# Side-chain edits in a minibinder against ribonuclease VapC

One valine stands out at this site on ribonuclease VapC from Microbacterium: it sits on a helix, where the second and third helices of a 65-residue minibinder converge. All structures and outcomes here come from computational prediction, not measurement, and real binding may differ.

Target sequence: MIYLDTSAAAKALIDEDGSDPVRRLFADGTAFISSKLLAVELHAVADRRMISADAAQELLDRVALVALNDGILDEAVSMHSGLRTLDALHLATAVRLKDVVTGILTFDTELADAAARQDIRAVVA

Starting binder: SAEAEFQELLRAGDLEGLGELILSQNERRPAAKGLSRRERRRLRAEWARKVRLVEEMTRRRFGPQ

Structure prediction before any mutation:
């Protein structure tokens, strides 16, 4: 499965550079997995861009979302990734899903670099 | 059973339930600490099977018809 972060999910919601390859992955039925943080973040993106909540929710319904738990929170703290808090939580979630995640799809280069240090390959869309 | 729960979630197309089941099973991986290399490889193969079934379901449901 491919771990999806907010920067990549936003590409599917908004029509901008990089949107077409991400939308193609969704249209191909790619199995995406992410944190429940994505739900909060993508709805916030939709609100700011004046995009319907239904459009954001339709995209989220195509992603396997996992709740934060104490193990993920402890992983985020102990990794000392140097990432922003939300990105550190995405990375920790991806690391705890490492056996099912074949790559991470993100447009955040700091998150991609940190994921590579955890042997999680960045997917080229 | 865990297999029966997986098949029910897969049939229902319940991606949230599948995500939580995946996470809970991966967190039980520390038990592999007491397993032989062959047993760890077998468990990975079983997990790879489940992941492939989820990928097939999402492709069938959301991919090209």
């Amino acid at each position: 499965m491919i771990y999806l972060d907010t920067s990549a999910a936003a590409k599917a919601l908004i029509d901008e550079d990089g949107s077409d390859p991400v939308r193609r992955l969704f249209a191909d039925g790619t199995a995406f997995i992410s944190s429940k943080l994505l739900a909060v973040e993508l709805h916030a993106v939709a609100d700011r861009r004046m995009i319907s909540a239904d459009a954001a929710q339709e995209l989220l319904d195509r992603v396997a979302l996992v709740a934060l738990n104490d193990g993920i929170l402890d992983e985020a703290v102990s990794m000392h990734s140097g990432l922003r808090t939300l990105d550190a939580l995405h990375l920790a979630t991806a690391v705890r899903l490492k056996d099912v995640v074949t790559g991470i799809l993100t447009f955040d280069t700091e998150l991609a670099d940190a994921a590579a240090r955890q042997d999680i390959r960045a997917v080229v869309a | 059973s865990a297999e029966a729960e997986f098949q029910e979630l897969l049939r229902a197309g319940d991606l949230e339930g599948l995500g939580e089941l995946i996470l809970s099973q991966n967190e039980r991986r520390p038990a592999a600490k007491g397993l032989s290399r062959r047993e760890r490889r077998r468990l990975r193969a079983e997990w790879a099977r489940k992941v492939r079934l989820v990928e097939e379901m999402t492709r069938r449901r959301f991919g090209p018809q």

That valine is target Val100. The binder's second helix also crosses a strand containing target Ala64 and Val66, while its third runs past the loop around target Gly29. Target residues are marked as such below, and all others belong to the binder. Each variant is made from and compared with the baseline, the best design so far.

1. Phenylalanine goes in place of Leu23, which lies against target Val66, Ile72 and Leu97, and aspartate in place of Arg59, whose backbone hydrogen-bonds to that of target Gly29. The pair is predicted to be very harmful. No reliable pose emerges; the ring may crowd a hydrophobic patch, though either edit could be responsible.

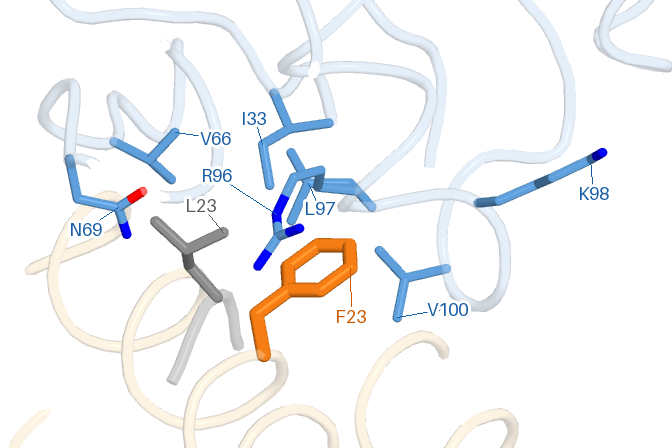
Phenylalanine in place of Leu23, overlaid on the earlier pose, with the old side chain gray, the new one orange and target residues, including Val66 and Leu97, blue. Throughout, dashed lines are the polar contacts of just the one model drawn; the discussion ignores those that don't recur across predictions.

2. This variant has tryptophan in place of Glu20, which hydrogen-bonds to the backbone of target Ala67, and methionine in place of Leu23 on the hydrophobic patch. Predicted binding diminishes sharply. The binder cannot be placed with confidence, perhaps because a polar anchor and a compact hydrophobic contact change together.

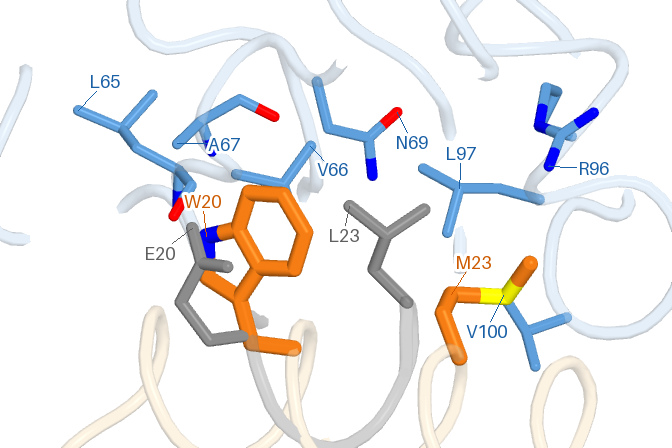
Tryptophan in place of Glu20 and methionine in place of Leu23, overlaid on the earlier pose near target Val66, Ala67 and Leu97.

3. On the second helix, alanine goes in place of Glu16, salt-bridged to target Lys36, and arginine in place of Pro30, which has no lasting target contact. The combination is predicted to be helpful and becomes the baseline. Ala16 grazes target Leu65, Arg30 finds no steady partner, and Glu20 takes over the salt bridge, while Thr58 loses its hydrogen bond to target Gly29. Removing proline may steady the helix, but neither edit is tested alone.

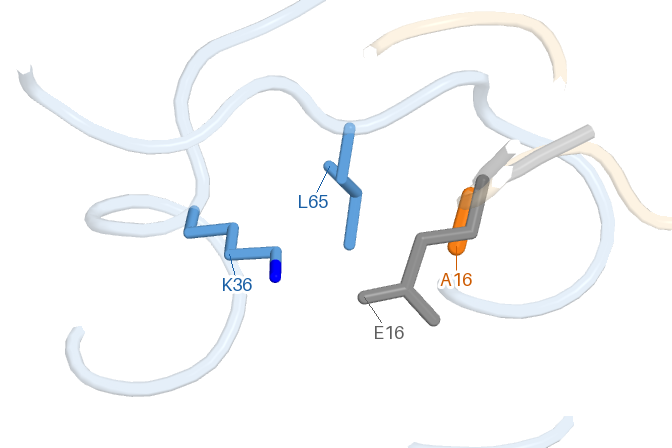
Alanine in place of Glu16, with target Lys36 and Leu65.

4. The edits are valine in place of Arg30, still without a steady partner, and tryptophan in place of Val51, which rests on target Met1 and Val100 from the third helix. They are predicted to diminish binding greatly. No dependable pose remains, possibly because an indole cannot fit the space that Val51 fills.

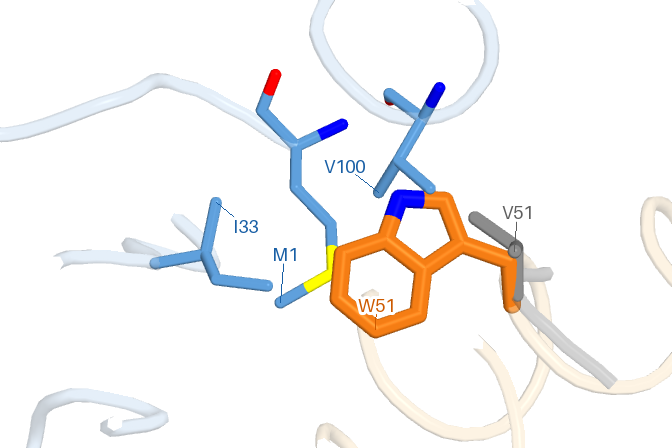
Tryptophan in place of Val51, overlaid on the earlier pose beside target Met1, Ile33 and Val100.

5. Serine goes in place of Glu55, a third-helix residue that touches target Met1 and Ala31 and hydrogen-bonds to the former's backbone. The edit is predicted to be harmless but brings no gain, so the baseline stays. Ser55 only brushes target Gly29 and Ala31, suggesting that the glutamate's contacts are dispensable.

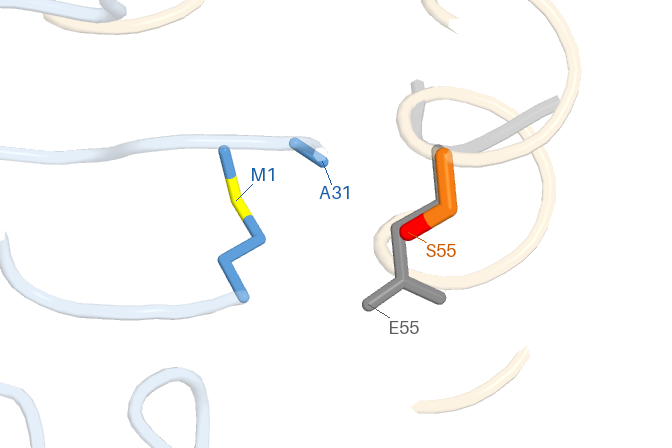
Serine in place of Glu55, with target Met1 and Ala31.

6. Glutamate appears in place of both Leu15, which covers target Arg62, Val63 and Ala64, and Trp47, which leans on target Val100. The predicted effect is severely harmful. The binder's position becomes uncertain, plausibly because burying charge at nonpolar contacts is costly.

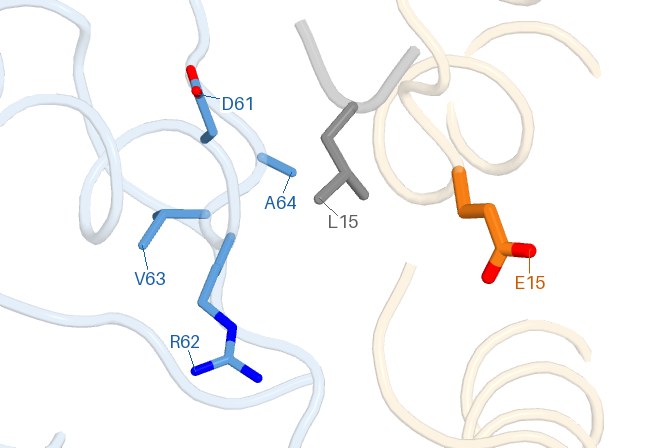
Glutamate in place of Leu15, overlaid on the earlier pose near target Arg62, Val63 and Ala64.

7. Phenylalanine goes in place of Leu15, over target Arg62 to Ala64, and tyrosine in place of Ile22, against target Val100. Together they are predicted to diminish binding. Phe15 loses target Val63 while keeping its neighbours, and Tyr22 adds target Met1. One or both rings may fit less snugly than the branched side chains.

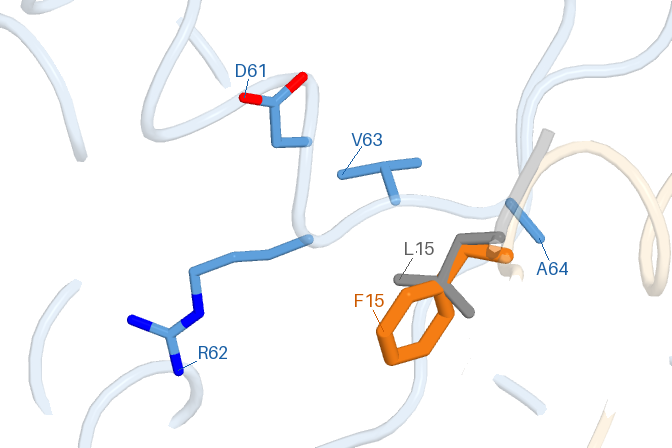
Phenylalanine in place of Leu15, with target Arg62, Val63 and Ala64.

8. The sole edit is phenylalanine in place of Leu21, a second-helix residue with no regular target contact. It is predicted to boost binding strongly and joins the baseline. Phe21 also stays off the target, but Ile22 now reaches target Ile33 and Thr58 regains its bond to target Gly29. The effect seems indirect, perhaps through better packing within the binder.

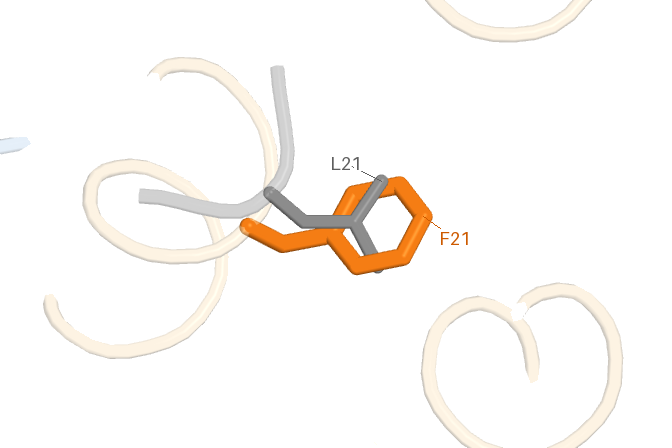
Phenylalanine in place of Leu21, with no target residue near enough to draw.

9. Tyrosine goes in place of Glu20, salt-bridged to target Lys36, and isoleucine in place of Phe62, which lies on target Arg62 at the end of the third helix. This is predicted to be very harmful. Tyr20 meets target Ala67, Ile62 moves to target Ala27 and Gly29, and contacts around Ile22, Leu23 and Asn26 rearrange. Losing either the charge pair or the ring against arginine could explain the decline.

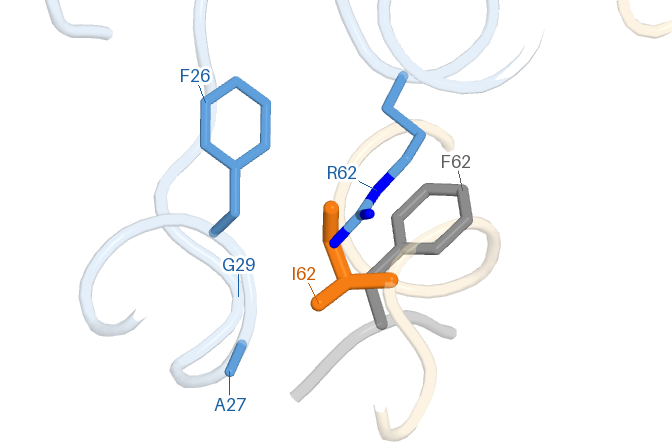
Isoleucine in place of Phe62, with target Ala27, Gly29 and Arg62.

10. This variant carries aspartate in place of Glu20 and alanine in place of Glu27, which form salt bridges with target Lys36 and Arg96 respectively. Binding is predicted to diminish steeply. Asp20 keeps its bridge, whereas Ala27 has no stable contact, and Asn26 and Thr58 also lose interactions. The missing bridge is a likely cause, although the shorter acid may contribute.

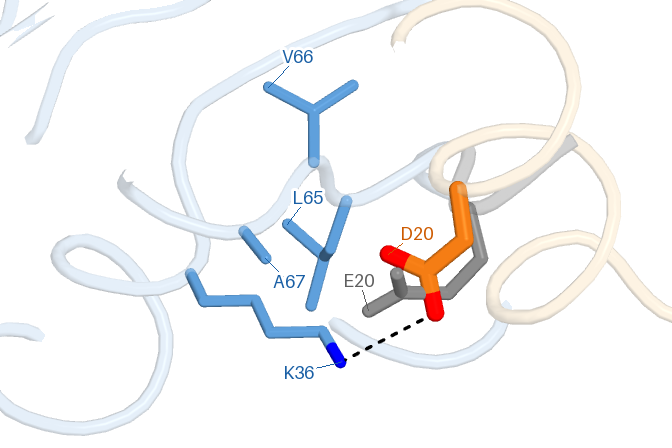
Aspartate in place of Glu20, with target Lys36, Val66 and Ala67.

11. Tyrosine goes in place of Arg29, salt-bridged to target Asp99, and isoleucine in place of Phe62, against target Arg62. The predicted harm is large. Tyr29 merely skims the aspartate, which pairs with Arg44 instead, and Ile62 touches target Gly29 and Arg62. These substitutes probably fall short of the original bridge, the aromatic contact or both.

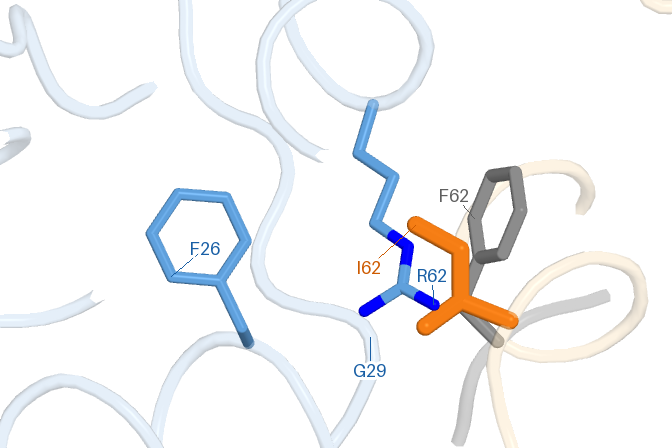
Isoleucine in place of Phe62, with target Phe26, Gly29 and Arg62.

12. The edits are leucine in place of Ile22, which contacts target Ile33 and Val100, and glutamine in place of Arg30, which now lies against target Arg96 despite their like charges. They are predicted to be highly harmful. Leu22 and Gln30 make only glancing contact with target Met1 and Asp99 respectively, and Asn26 and Thr58 lose interactions. Looser packing along the second helix may be responsible.

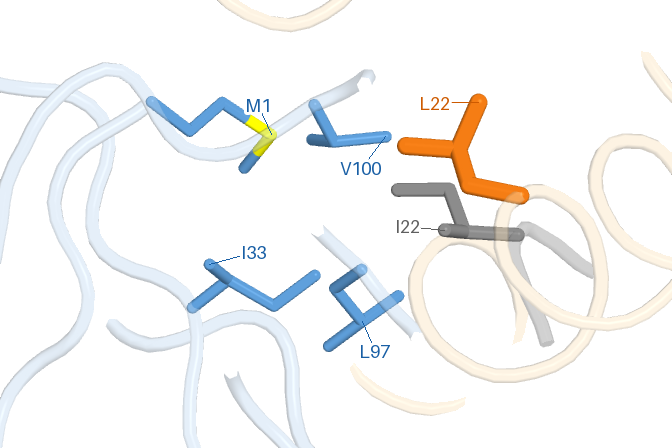
Leucine in place of Ile22, with target Met1, Ile33 and Val100.

13. On the third helix, isoleucine goes in place of Trp47, against target Val100, and tryptophan in place of Phe62, against target Arg62. The pair is predicted to boost binding and is carried forward. Ile47 scarcely reaches the valine, while Trp62 keeps the arginine contact. Glu20 trades its salt bridge for target Val66 and the backbone of target Ala67, Leu23 replaces Asn26 against target Leu97, and Ile22 leaves target Ile33. The gain may reflect this reseating or the broader ring.

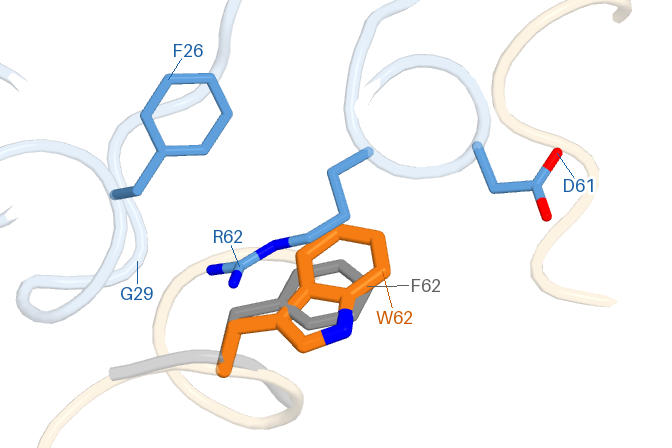
Tryptophan in place of Phe62, with target Phe26, Asp61 and Arg62.

14. Asparagine goes in place of Leu15, over target Arg62 to Ala64, and isoleucine in place of Trp62, on the same arginine. Predicted binding is greatly diminished. The pose shifts, leaving Asn15 at target Asp99 and Ile62 without a partner, and hydrogen bonds to target Asn69 and Gly29 disappear. Packing around the arginine probably helps hold the binder in register.

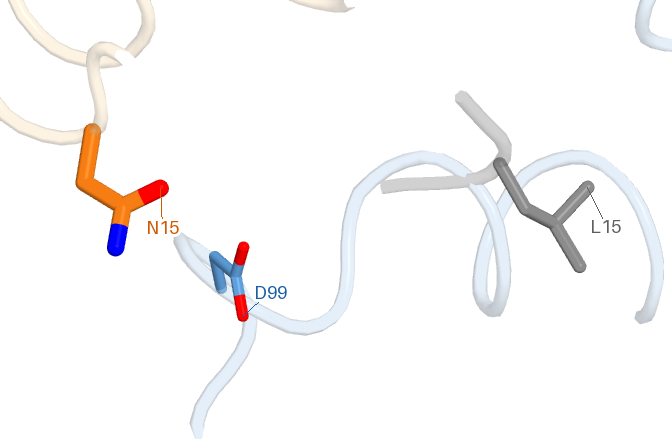
Asparagine in place of Leu15 near target Asp99, with the old binder overlaid on the new pose.

15. This variant has leucine in place of Ile22, against target Val100, and phenylalanine in place of Trp62, against target Arg62. It is predicted to be neutral, and the baseline stands. Both contacts persist and the backbone of Phe62 hydrogen-bonds to the arginine, though Asn26 and Val51 lose some packing. Either ring seems to serve, and the loss in variant 12 may owe more to Gln30 or to that earlier baseline than to leucine itself.

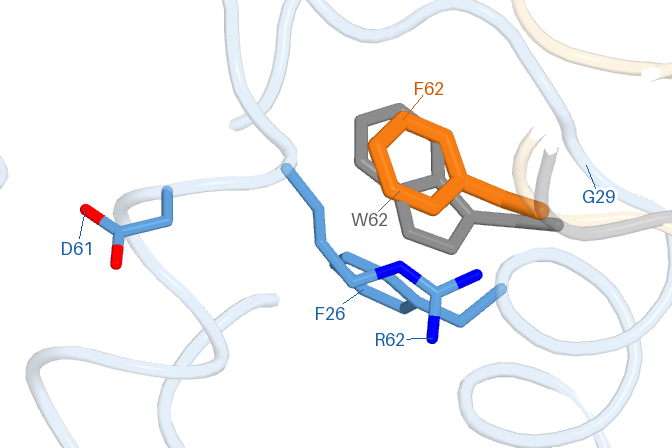
Phenylalanine in place of Trp62, with target Phe26, Asp61 and Arg62.

16. Threonine goes in place of Leu23, which meets target Val66 and Leu97, and valine in place of Pro64, a tail residue touching target Asp28. The variant is predicted to be very harmful. Thr23 retains only target Val66, Val64 packs and forms a backbone hydrogen bond with target Ala27, and Glu20 loses its hold on target Val66 and Ala67. Threonine may be too small and polar for the patch, though the tail edit could also matter.

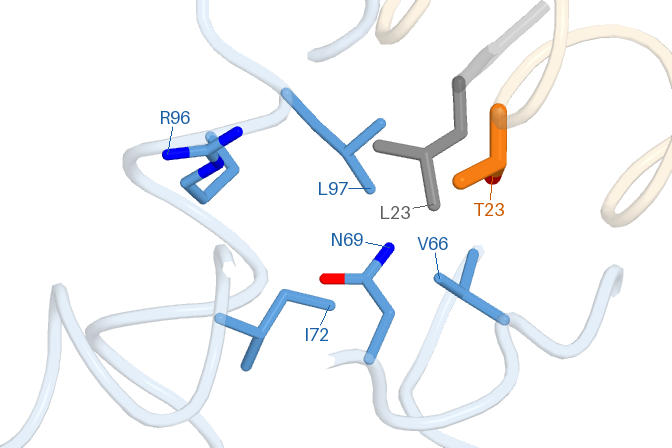
Threonine in place of Leu23, with target Val66, Ile72 and Leu97.

17. The edits are arginine in place of Glu20 and lysine in place of Thr58, which hydrogen-bond to the backbones of target Ala67 and Gly29 respectively. They are predicted to diminish binding sharply. Arg20 sits close to target Lys36, Lys58 bonds to the backbones of target Thr30 and Arg62, and contacts with target Met1 and Asn69 are lost elsewhere. Charge repulsion or displacement by the longer lysine may outweigh the new bonds.

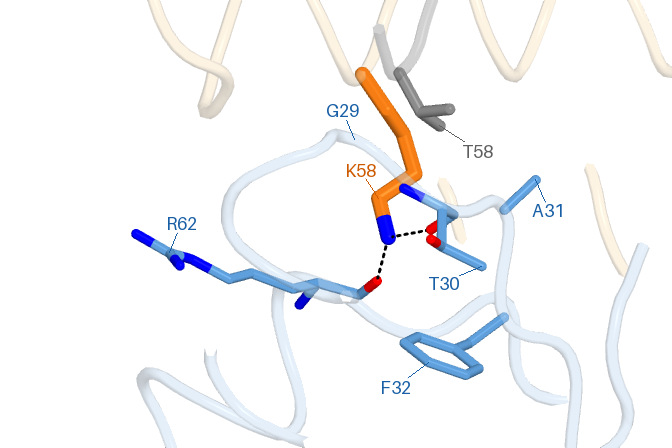
Lysine in place of Thr58, with target Gly29, Thr30 and Arg62.

18. Isoleucine goes in place of Glu20, which touches target Val66 and bonds to the backbone of target Ala67. On its own, this edit is predicted to be harmful. Ile20 rests against target Lys36, while Asn26 leaves target Val100 and Glu27 loses its bond to target Asn69. The likely cost is that a hydrocarbon side chain can form neither of glutamate's polar interactions.

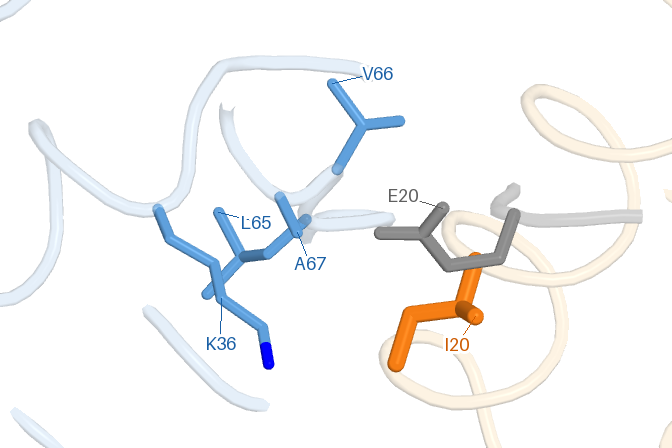
Isoleucine in place of Glu20, with target Lys36, Val66 and Ala67.

19. Alanine goes in place of Asn26, which hydrogen-bonds to the backbone of target Arg96 and touches target Val100. Predicted binding is essentially unchanged, and the edit is not kept. Ala26 lightly brushes target Arg96, Asp99 and Val100, Ile47 gains that aspartate, and Glu27 and Val51 lose contact with target Asn69 and Met1 respectively. The asparagine's bond appears to add little.

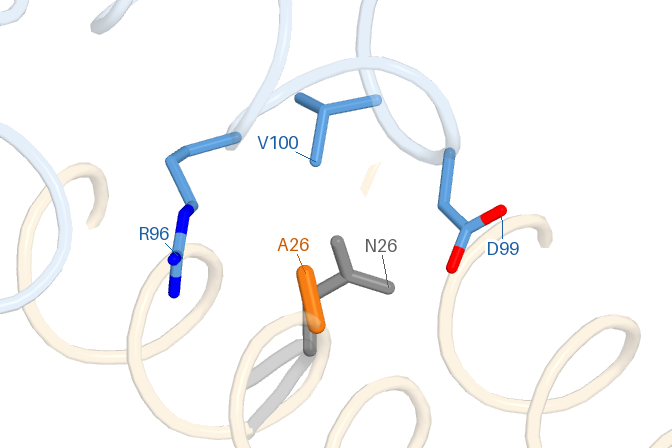
Alanine in place of Asn26, with target Arg96, Asp99 and Val100.

The best design is variant 13, which has a confidently modelled interface and is predicted to bind far better than the start. It carries alanine in place of Glu16, phenylalanine in place of Leu21, arginine in place of Pro30, isoleucine in place of Trp47 and tryptophan in place of Phe62.

Final binder: SAEAEFQELLRAGDLAGLGEFILSQNERRRAAKGLSRRERRRLRAEIARKVRLVEEMTRRRWGPQ

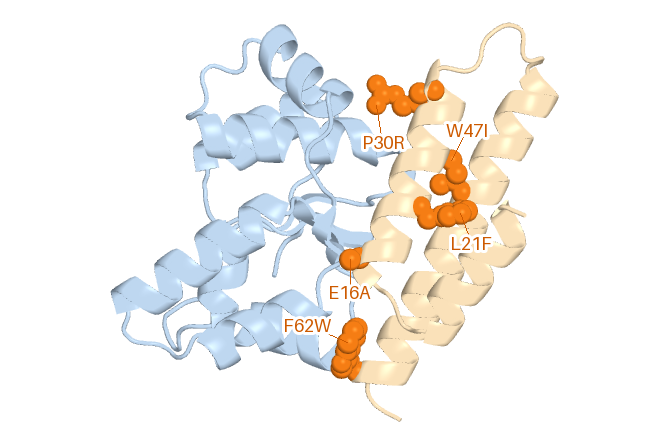
The final complex, with the target pale blue, the binder pale orange and side chains that differ from the start as orange spheres.

For this target, the predictions favor a centre of medium-sized aliphatic side chains: Leu15 over target Arg62 to Ala64, Leu23 on target Val66 and Leu97, and Ile22 and Val51 around target Val100. Leucine can serve at position 22 in some settings. Position 62 does best with tryptophan or phenylalanine against target Arg62.

Around that centre, they favor Glu20 within reach of target Lys36 or the backbone of target Ala67, Glu27 opposite target Arg96, Arg29 opposite target Asp99, and Thr58 beside target Gly29. Phe21, off the interface, gives the only gain traceable to a single edit, while positions 26 and 55 tolerate smaller residues.

The predictions argue against rings or polar groups at positions 15 and 23, a bulky ring at 51, isoleucine at 62, and replacing Glu20, Glu27, Arg29 or Arg30. Apart from the case of Glu20, these cautions rest on paired edits, so each position's share remains uncertain.